# Minibinder edits against a quercetin dioxygenase-like cupin

The target was a quercetin dioxygenase-like cupin family protein from Alphaproteobacteria.

Target sequence: MTPAALAFALALAAPPSDPAAITIRRASDGPASIGVGQVAYLSPDGEQAMGQIVLVEAPGYRTPVHVHHRTDESFYVLSGQLTLHVGGGALVLGPGDYVFIPRGTPHAQGNTGEEPTRLLLSVSSGDFIGFFHAREELVKTSPPGHPDYGPRMRALSDVYDVENLAAPPF

Starting binder: MSDYEPFSEENQKKWEKVAQEIIAESYKKGKGLSADEILKILKEKIPGLPDEYYESLLDFFFLNV

Structure prediction before any mutation:
């Protein structure tokens, strides 16, 4: 498998075109800051088939119970703890643990530990990554406290396939 | 038409700190704080804001997914 295997791999790595260019992220780039949590954007922006980010959740971070109707979602725990509410119960996941959440599954997630939680978030539609970009921009102009924050967050959720169902369960 | 006044730099810093404290407190209790409990803390820690400001701050905890 020496030269032939390498030549085969190199042949599959066709030169990048504008929409299909190779994307490389270095660990030293660090996460981006967004309000309580931070996001490191890994997959390219736009209509990619797969979206991936590193999500950093401070201790105490939590979401409402929500659902994605058109997007599958997974979390891989890089460090810290992930608390996940799904199927009427809560689970605590640690480093190396993985969960796949099919579209249409109500869930809530958060950090019930004492350290930051770092997650590889993967979604089946790269378009969904735009939610995080748009929320970052929203907070710059209509932060919590601004009368437009709530209405703009609700509108953003509608655009990006986020339906909030209930207050955070934990 | 709107009488909205942006947070001062001081109030923005208070909000950021208080938000982290509220999040941490809800996990220490082993369940989330109610909207009324959060609102009480917000009014205690960042007094003197119009009611619509507190409603907007509260939305952060229930819309941030």
């Amino acid at each position: 498998m020496t030269p032939a295997a390498l030549a085969f791999a190199l042949a599959l790595a066709a030169p990048p075109s504008d929409p299909a260019a190779i994307t490389i992220r270095r660990a030293s780039d660090g996460p981006a800051s967004i309000g309580v949590g931070q996001v490191a954007y890994l997959s390219p922006d736009g209509e990619q088939a797969m979206g991936q980010i590193v999500l950093v959740e401070a201790p105490g971070y939590r979401t409402p119970v929500h659902v994605h109707h058109r997007t599958d979602e997974s979390f891989y725990v890089l460090s810290g703890q992930l608390t996940l509410h799904v199927g009427g119960g809560a689970l605590v996941l640690g480093p190396g643990d993985y969960v796949f959440i099919p579209r249409g599954t109500p869930h809530a997630q958060g950090n019930t530990g004492e350290e930051p939680t770092r997650l590889l978030l993967s979604v089946s539609s790269g378009d969904f990554i735009g939610f995080f970009h748009a929320r970052e921009e929203l907070v710059k102009t209509s932060p919590p406290g601004h009368p437009d924050y709530g209405p703009r967050m609700r509108a953003l959720s509608d655009v990006y396939d986020v339906e909030n169902l209930a207050a955070p369960p934990f | 038409m709107s009488d909205y006044e942006p947070f001062s730099e001081e109030n923005q810093k208070k909000w950021e700190k208080v938000a982290q404290e509220i999040i941490a407190e809800s996990y220490k209790k082993g369940k989330g704080l109610s909207a009324d409990e959060i609102l009480k803390i917000l009014k205690e820690k960042i007094p003197g804001l119009p009611d619509e400001y507190y409603e907007s701050l509260l939305d952060f905890f229930f819309l941030n997914v």

All structures and effects on binding were predicted by computer, and none was measured in an experiment.

## Ser26Thr and Asp59Asn

In the starting binder, the first parent, Ser26 in helix 1 hydrogen-bonded to target Arg62. Asp59 in helix 3 lay against target Tyr149 and Gly150 and formed a salt bridge with Arg154. Changing them to threonine and asparagine weakened predicted binding, and the mutant could not be placed reliably. Neutral asparagine cannot form a salt bridge, a plausible cause, although neither edit was tried alone.

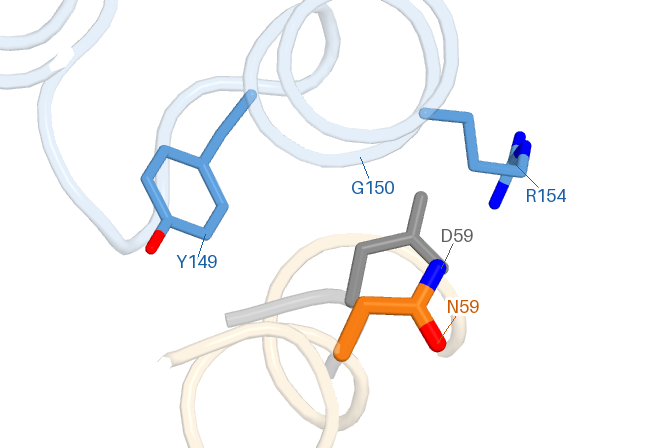
Asp59Asn beside target Tyr149, Gly150 and Arg154, with the old side chain gray, the new one orange and target residues blue. Dashes in these pictures mark polar contacts in a single prediction; some don't hold up in repeat predictions, and the text doesn't count them.

## Leu63Met

Methionine replaced Leu63 of helix 3, which rested against target Gly150, Met153 and Arg154. Predicted binding was weaker, and the bound position became uncertain. Both residues are hydrophobic, so this patch may prefer branched leucine to a longer, more flexible chain.

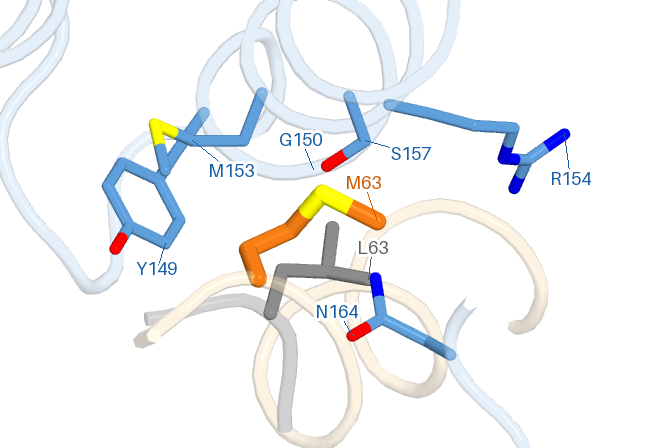
Leu63Met among target Gly150, Met153 and Arg154.

## Tyr4Ser and Asn64Arg

This mutant altered both ends of the binder: Tyr4 touched target His146 and Pro147, and Asn64 hydrogen-bonded to target Arg135. With serine and arginine in their places, predicted binding was much weaker. No dependable complex emerged. Losing the aromatic ring, bringing a positive charge near target Arg135, or both could have been responsible.

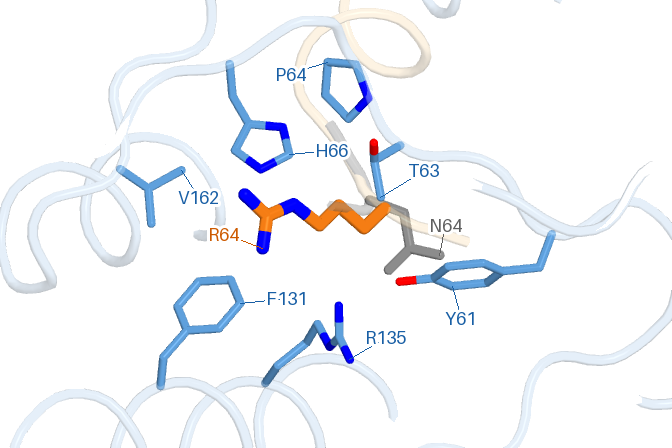
Asn64Arg near target Tyr61, Phe131 and Arg135.

## Ile23Glu

Ile23 in helix 1, which touched target Gly60, became glutamate. Predicted binding was essentially unchanged, and the parent was kept. Glutamate reached the same glycine, suggesting that this contact did not require a hydrophobic side chain.

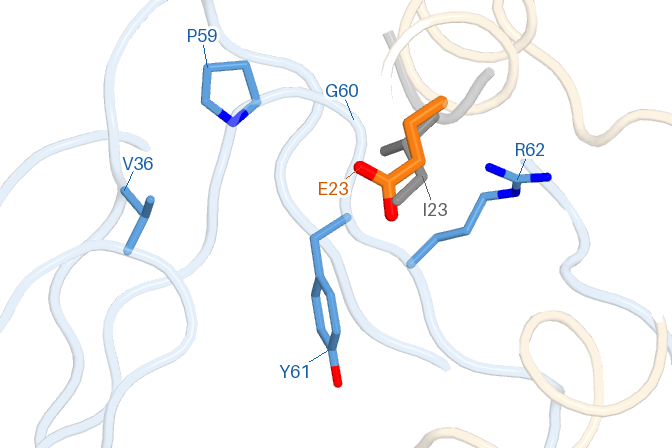
Ile23Glu beside target Pro59, Gly60 and Arg62.

## Ile23Ser

The same isoleucine, next to target Gly60, was then changed to serine. Predicted binding grew stronger, and this mutant became the parent. Ser23 kept the contact and hydrogen-bonded to the Gly60 backbone. Binder Ser26 also gained a hydrogen bond to the backbone of target Phe170, and binder Tyr4 reached target Gly145. A short hydroxyl side chain may have suited the exposed backbone better than isoleucine or glutamate did.

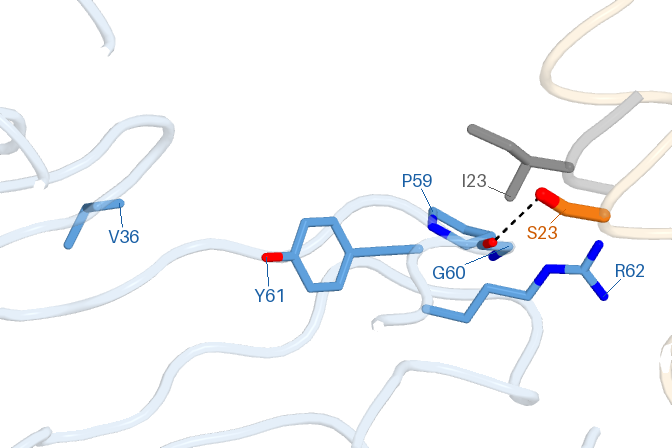
Ile23Ser beside target Pro59, Gly60 and Arg62.

## Tyr27Ile

Isoleucine replaced Tyr27 of helix 1, which leaned on target Thr112. The edit made little difference to predicted binding and was not kept. Ile27 still met Thr112, so the ring appeared dispensable. Elsewhere, binder Glu52 gained contact with target Pro147, while binder Tyr4 lost target Gly145.

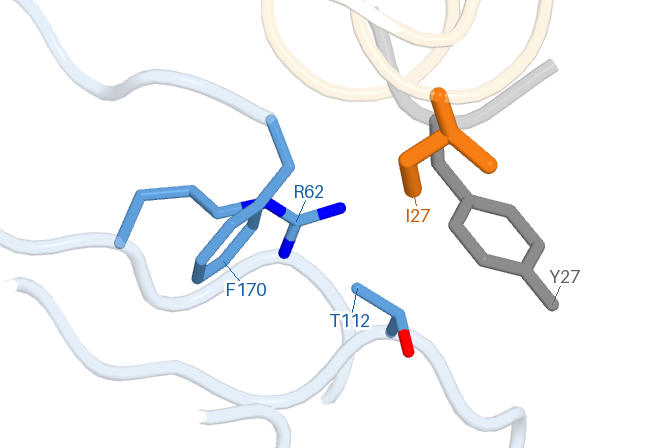
Tyr27Ile with target Arg62, Thr112 and Phe170.

## Tyr27Ile and Gly32Leu

Tyr27Ile, next to target Thr112, was now paired with leucine at Gly32, a loop residue that only grazed target Pro168, Pro169 and Phe170. The pair gave stronger predicted binding, and both edits were carried forward.

Ile27 touched target Gly60 and Thr112. Leu32 lay against target Arg62 and Pro168 and made a backbone-to-backbone hydrogen bond with Phe170. Binder Glu52 again reached target Pro147, while Ser23 and Ser26 lost their hydrogen bonds to the target backbone. Since Tyr27Ile alone was neutral, the gain probably came from the added nonpolar surface of leucine, possibly helped by Ile27.

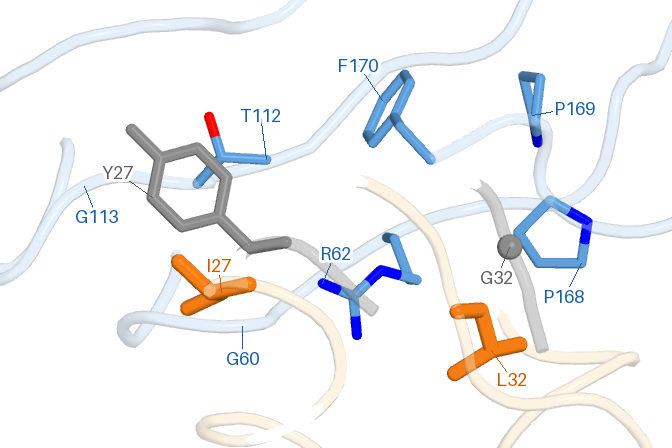
Tyr27Ile and Gly32Leu with target Gly60, Arg62, Thr112, Pro168 and Phe170.

## Ile27Glu

Glutamate replaced Ile27, which contacted target Gly60 and Thr112. Predicted binding became far weaker. Glu27 held no consistent contact, and binder Leu32 shifted to target Pro169, losing Arg62, Pro168 and its bond to Phe170. As tyrosine and isoleucine had both served, position 27 seemed to need nonpolar bulk, which may also have steadied the nearby loop.

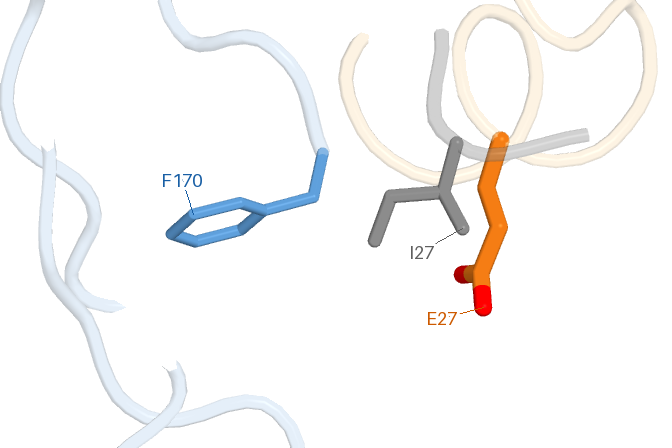
Ile27Glu near target Phe170, with the parent laid onto the mutant's pose.

## Phe7Leu

Phe7, in the binder's N-terminal loop, only brushed target Pro144 and Gly145 before it was changed to leucine. The mutant showed stronger predicted binding and became the parent. Leu7 settled against target Gly145. Binder Tyr4 and Tyr53 gained contacts with target Asp148 and Pro147, respectively, and Ser23 hydrogen-bonded to target Arg62, although Leu32 lost its backbone bond to target Phe170. The smaller side chain may have let the binder sit closer to the target loop around Gly145.

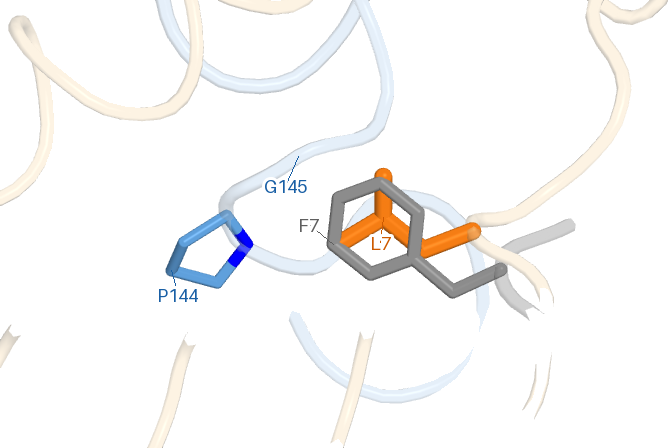
Phe7Leu beside target Pro144 and Gly145.

## Ile27Val and Leu57Lys

Ile27, touching target Thr112, was shortened to valine, and Leu57 of helix 3, touching target Gly145, became lysine. Predicted binding was much weaker, with no trustworthy placement of the binder. A charge at a close nonpolar contact was a likely cost, but its effect could not be separated from that of valine.

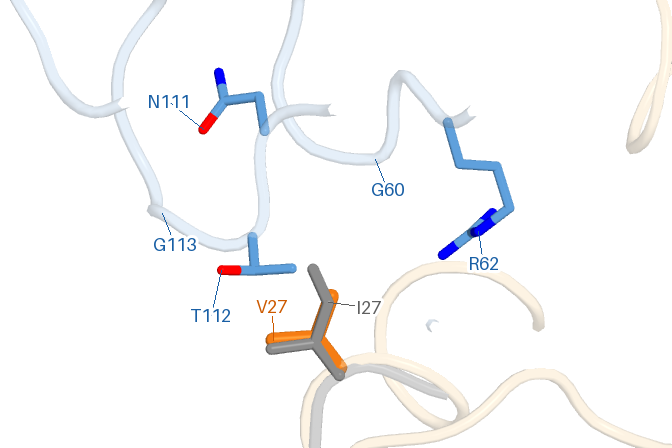
Ile27Val near target Gly60, Arg62 and Thr112, with the mutant laid onto the parent's pose.

## Leu32Glu and Tyr53Glu

Glutamates replaced Leu32, which met target Arg62 and Pro168, and Tyr53 of helix 3, which met target Pro147. Together they greatly weakened predicted binding and left the pose unresolved. Each edit swapped a proline's nonpolar partner for a carboxylate that prefers water, so either could have contributed.

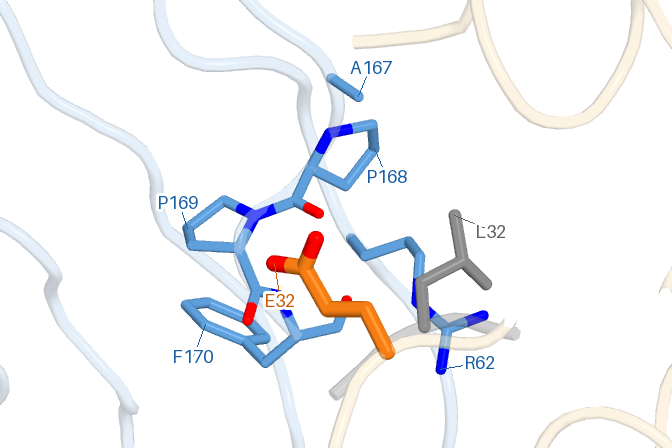
Leu32Glu near target Arg62 and Pro168, with the mutant laid onto the parent's pose.

## Phe60Glu

Phe60 in helix 3, which rested on target Pro144, was changed to glutamate. This single edit made predicted binding far weaker, and no reliable pose remained. Aromatic rings pair well with proline, whereas glutamate would probably have had to shed water there with little in return.

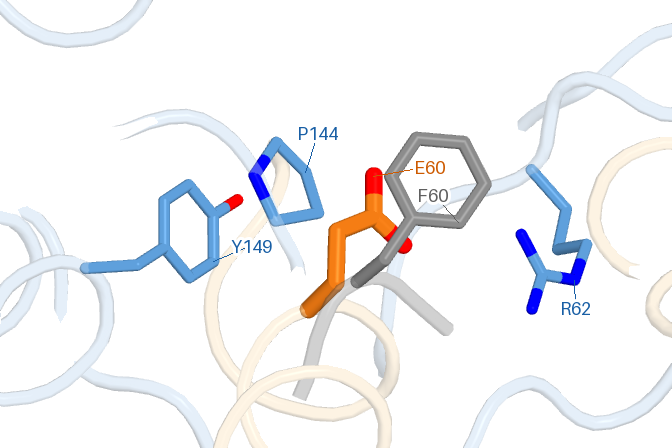
Phe60Glu with target Arg62, Pro144 and Tyr149.

## Leu32Pro

Proline took the place of Leu32, the loop residue lying against target Arg62 and Pro168. Weaker predicted binding followed. Pro32 touched target Ala166, Ala167 and Pro169 instead. Binder Ser23 and Ser26 gained hydrogen bonds to the target backbone, but Tyr4, Leu7 and Ile27 lost target Asp148, Gly145 and Thr112, respectively. The rigid ring may have reshaped the loop and shifted the whole binder.

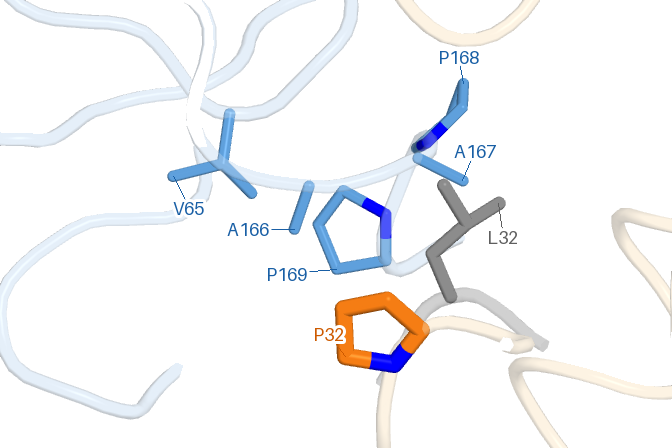
Leu32Pro near target Ala166, Ala167 and Pro169, with the parent laid onto the mutant's pose.

## Lys31Arg

Lys31, a loop residue in marginal contact with target Pro169 and Phe170, became arginine. Predicted binding was much weaker, even though the charge was preserved. Arg31 merely skimmed Pro169. Binder Gln20, Ser23 and Ser26 gained contacts, while Tyr4, Leu7 and Leu32 lost target Asp148, Gly145 and Arg62, respectively. The arginine's own contacts did not explain so large an effect.

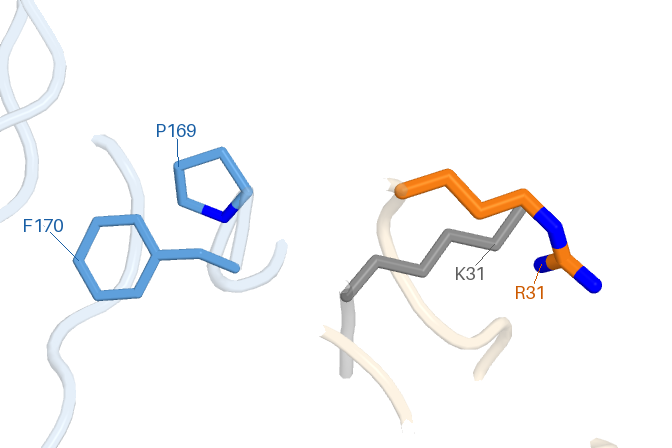
Lys31Arg beside target Pro169 and Phe170.

## Phe61Val

Valine replaced Phe61 of helix 3, which scarcely reached target Arg62 and Pro168. The result was far weaker predicted binding. Val61 also stayed at the fringe. Binder Phe60 gained target Tyr149, but Tyr4, Leu32 and Asn64 lost contact with target Asp148, Arg62 and Tyr61, respectively. The ring may have mattered by supporting the binder's own fold.

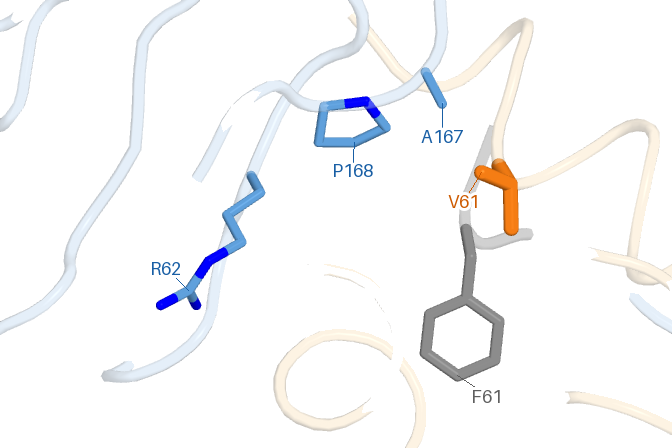
Phe61Val with target Arg62, Ala167 and Pro168.

## Met1Ile and Leu57Val

Binder Met1, which just grazed target Asp148, became isoleucine, and Leu57, against target Gly145, became valine. Predicted binding weakened sharply, and the mutant's position was uncertain. Valine is shorter than leucine and less suited to a helix, making it the likelier cause, though neither edit was isolated.

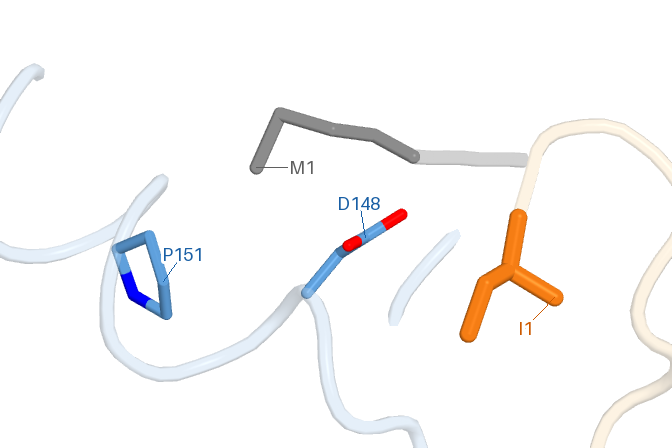
Met1Ile near target Asp148 and Pro151, with the mutant laid onto the parent's pose.

## Ile23Ser, Tyr27Ile, Gly32Leu and Phe7Leu together

The best design carried these four edits, and its predicted binding was far stronger than that of the starting binder.

Final binder: MSDYEPLSEENQKKWEKVAQEISAESIKKGKLLSADEILKILKEKIPGLPDEYYESLLDFFFLNV

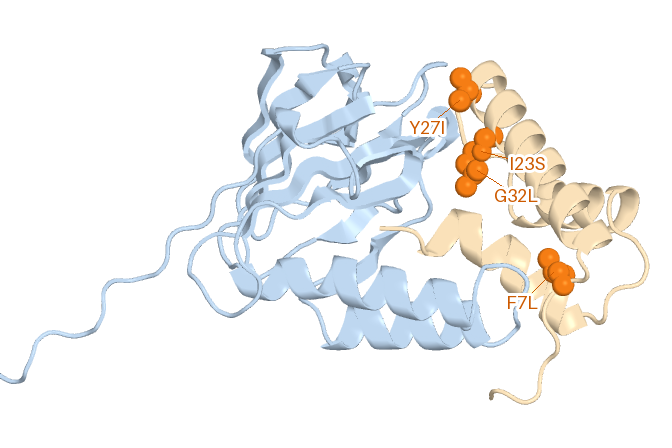
The final complex, with the target pale blue, the binder pale orange and side chains that differ from the start as orange spheres.

## What the target wanted from a binder

The predictions favored nonpolar side chains against the target's proline- and glycine-rich surfaces. Along target Pro144 to Asp148, this meant leucine at binder position 7 and an aromatic ring at 60, accompanied by Tyr4, Trp15, Tyr53 and Leu57. Leucine was preferred at 63, against target Met153 and Arg154, and at 32, against target Arg62 and Pro168. Position 27 accepted isoleucine or tyrosine beside target Thr112.

Among polar residues, a small serine was favored at binder position 23. The modelled interface also included hydrogen bonds from binder Ser56 to the backbone of target Gly145 and His146, a salt bridge from Asp59 to target Arg154, and hydrogen bonds from Asn64 and the Val65 backbone to target Arg135, though none of these residues was edited alone.

The predictions argued against glutamate at binder positions 27 and 60, proline at 32 and methionine at 63. Charges at 32, 53, 57 and 64 were suspect, but appeared only in paired edits. Lys31 and Phe61 were best kept despite their slight contact with the target, since replacing either made predicted binding much weaker.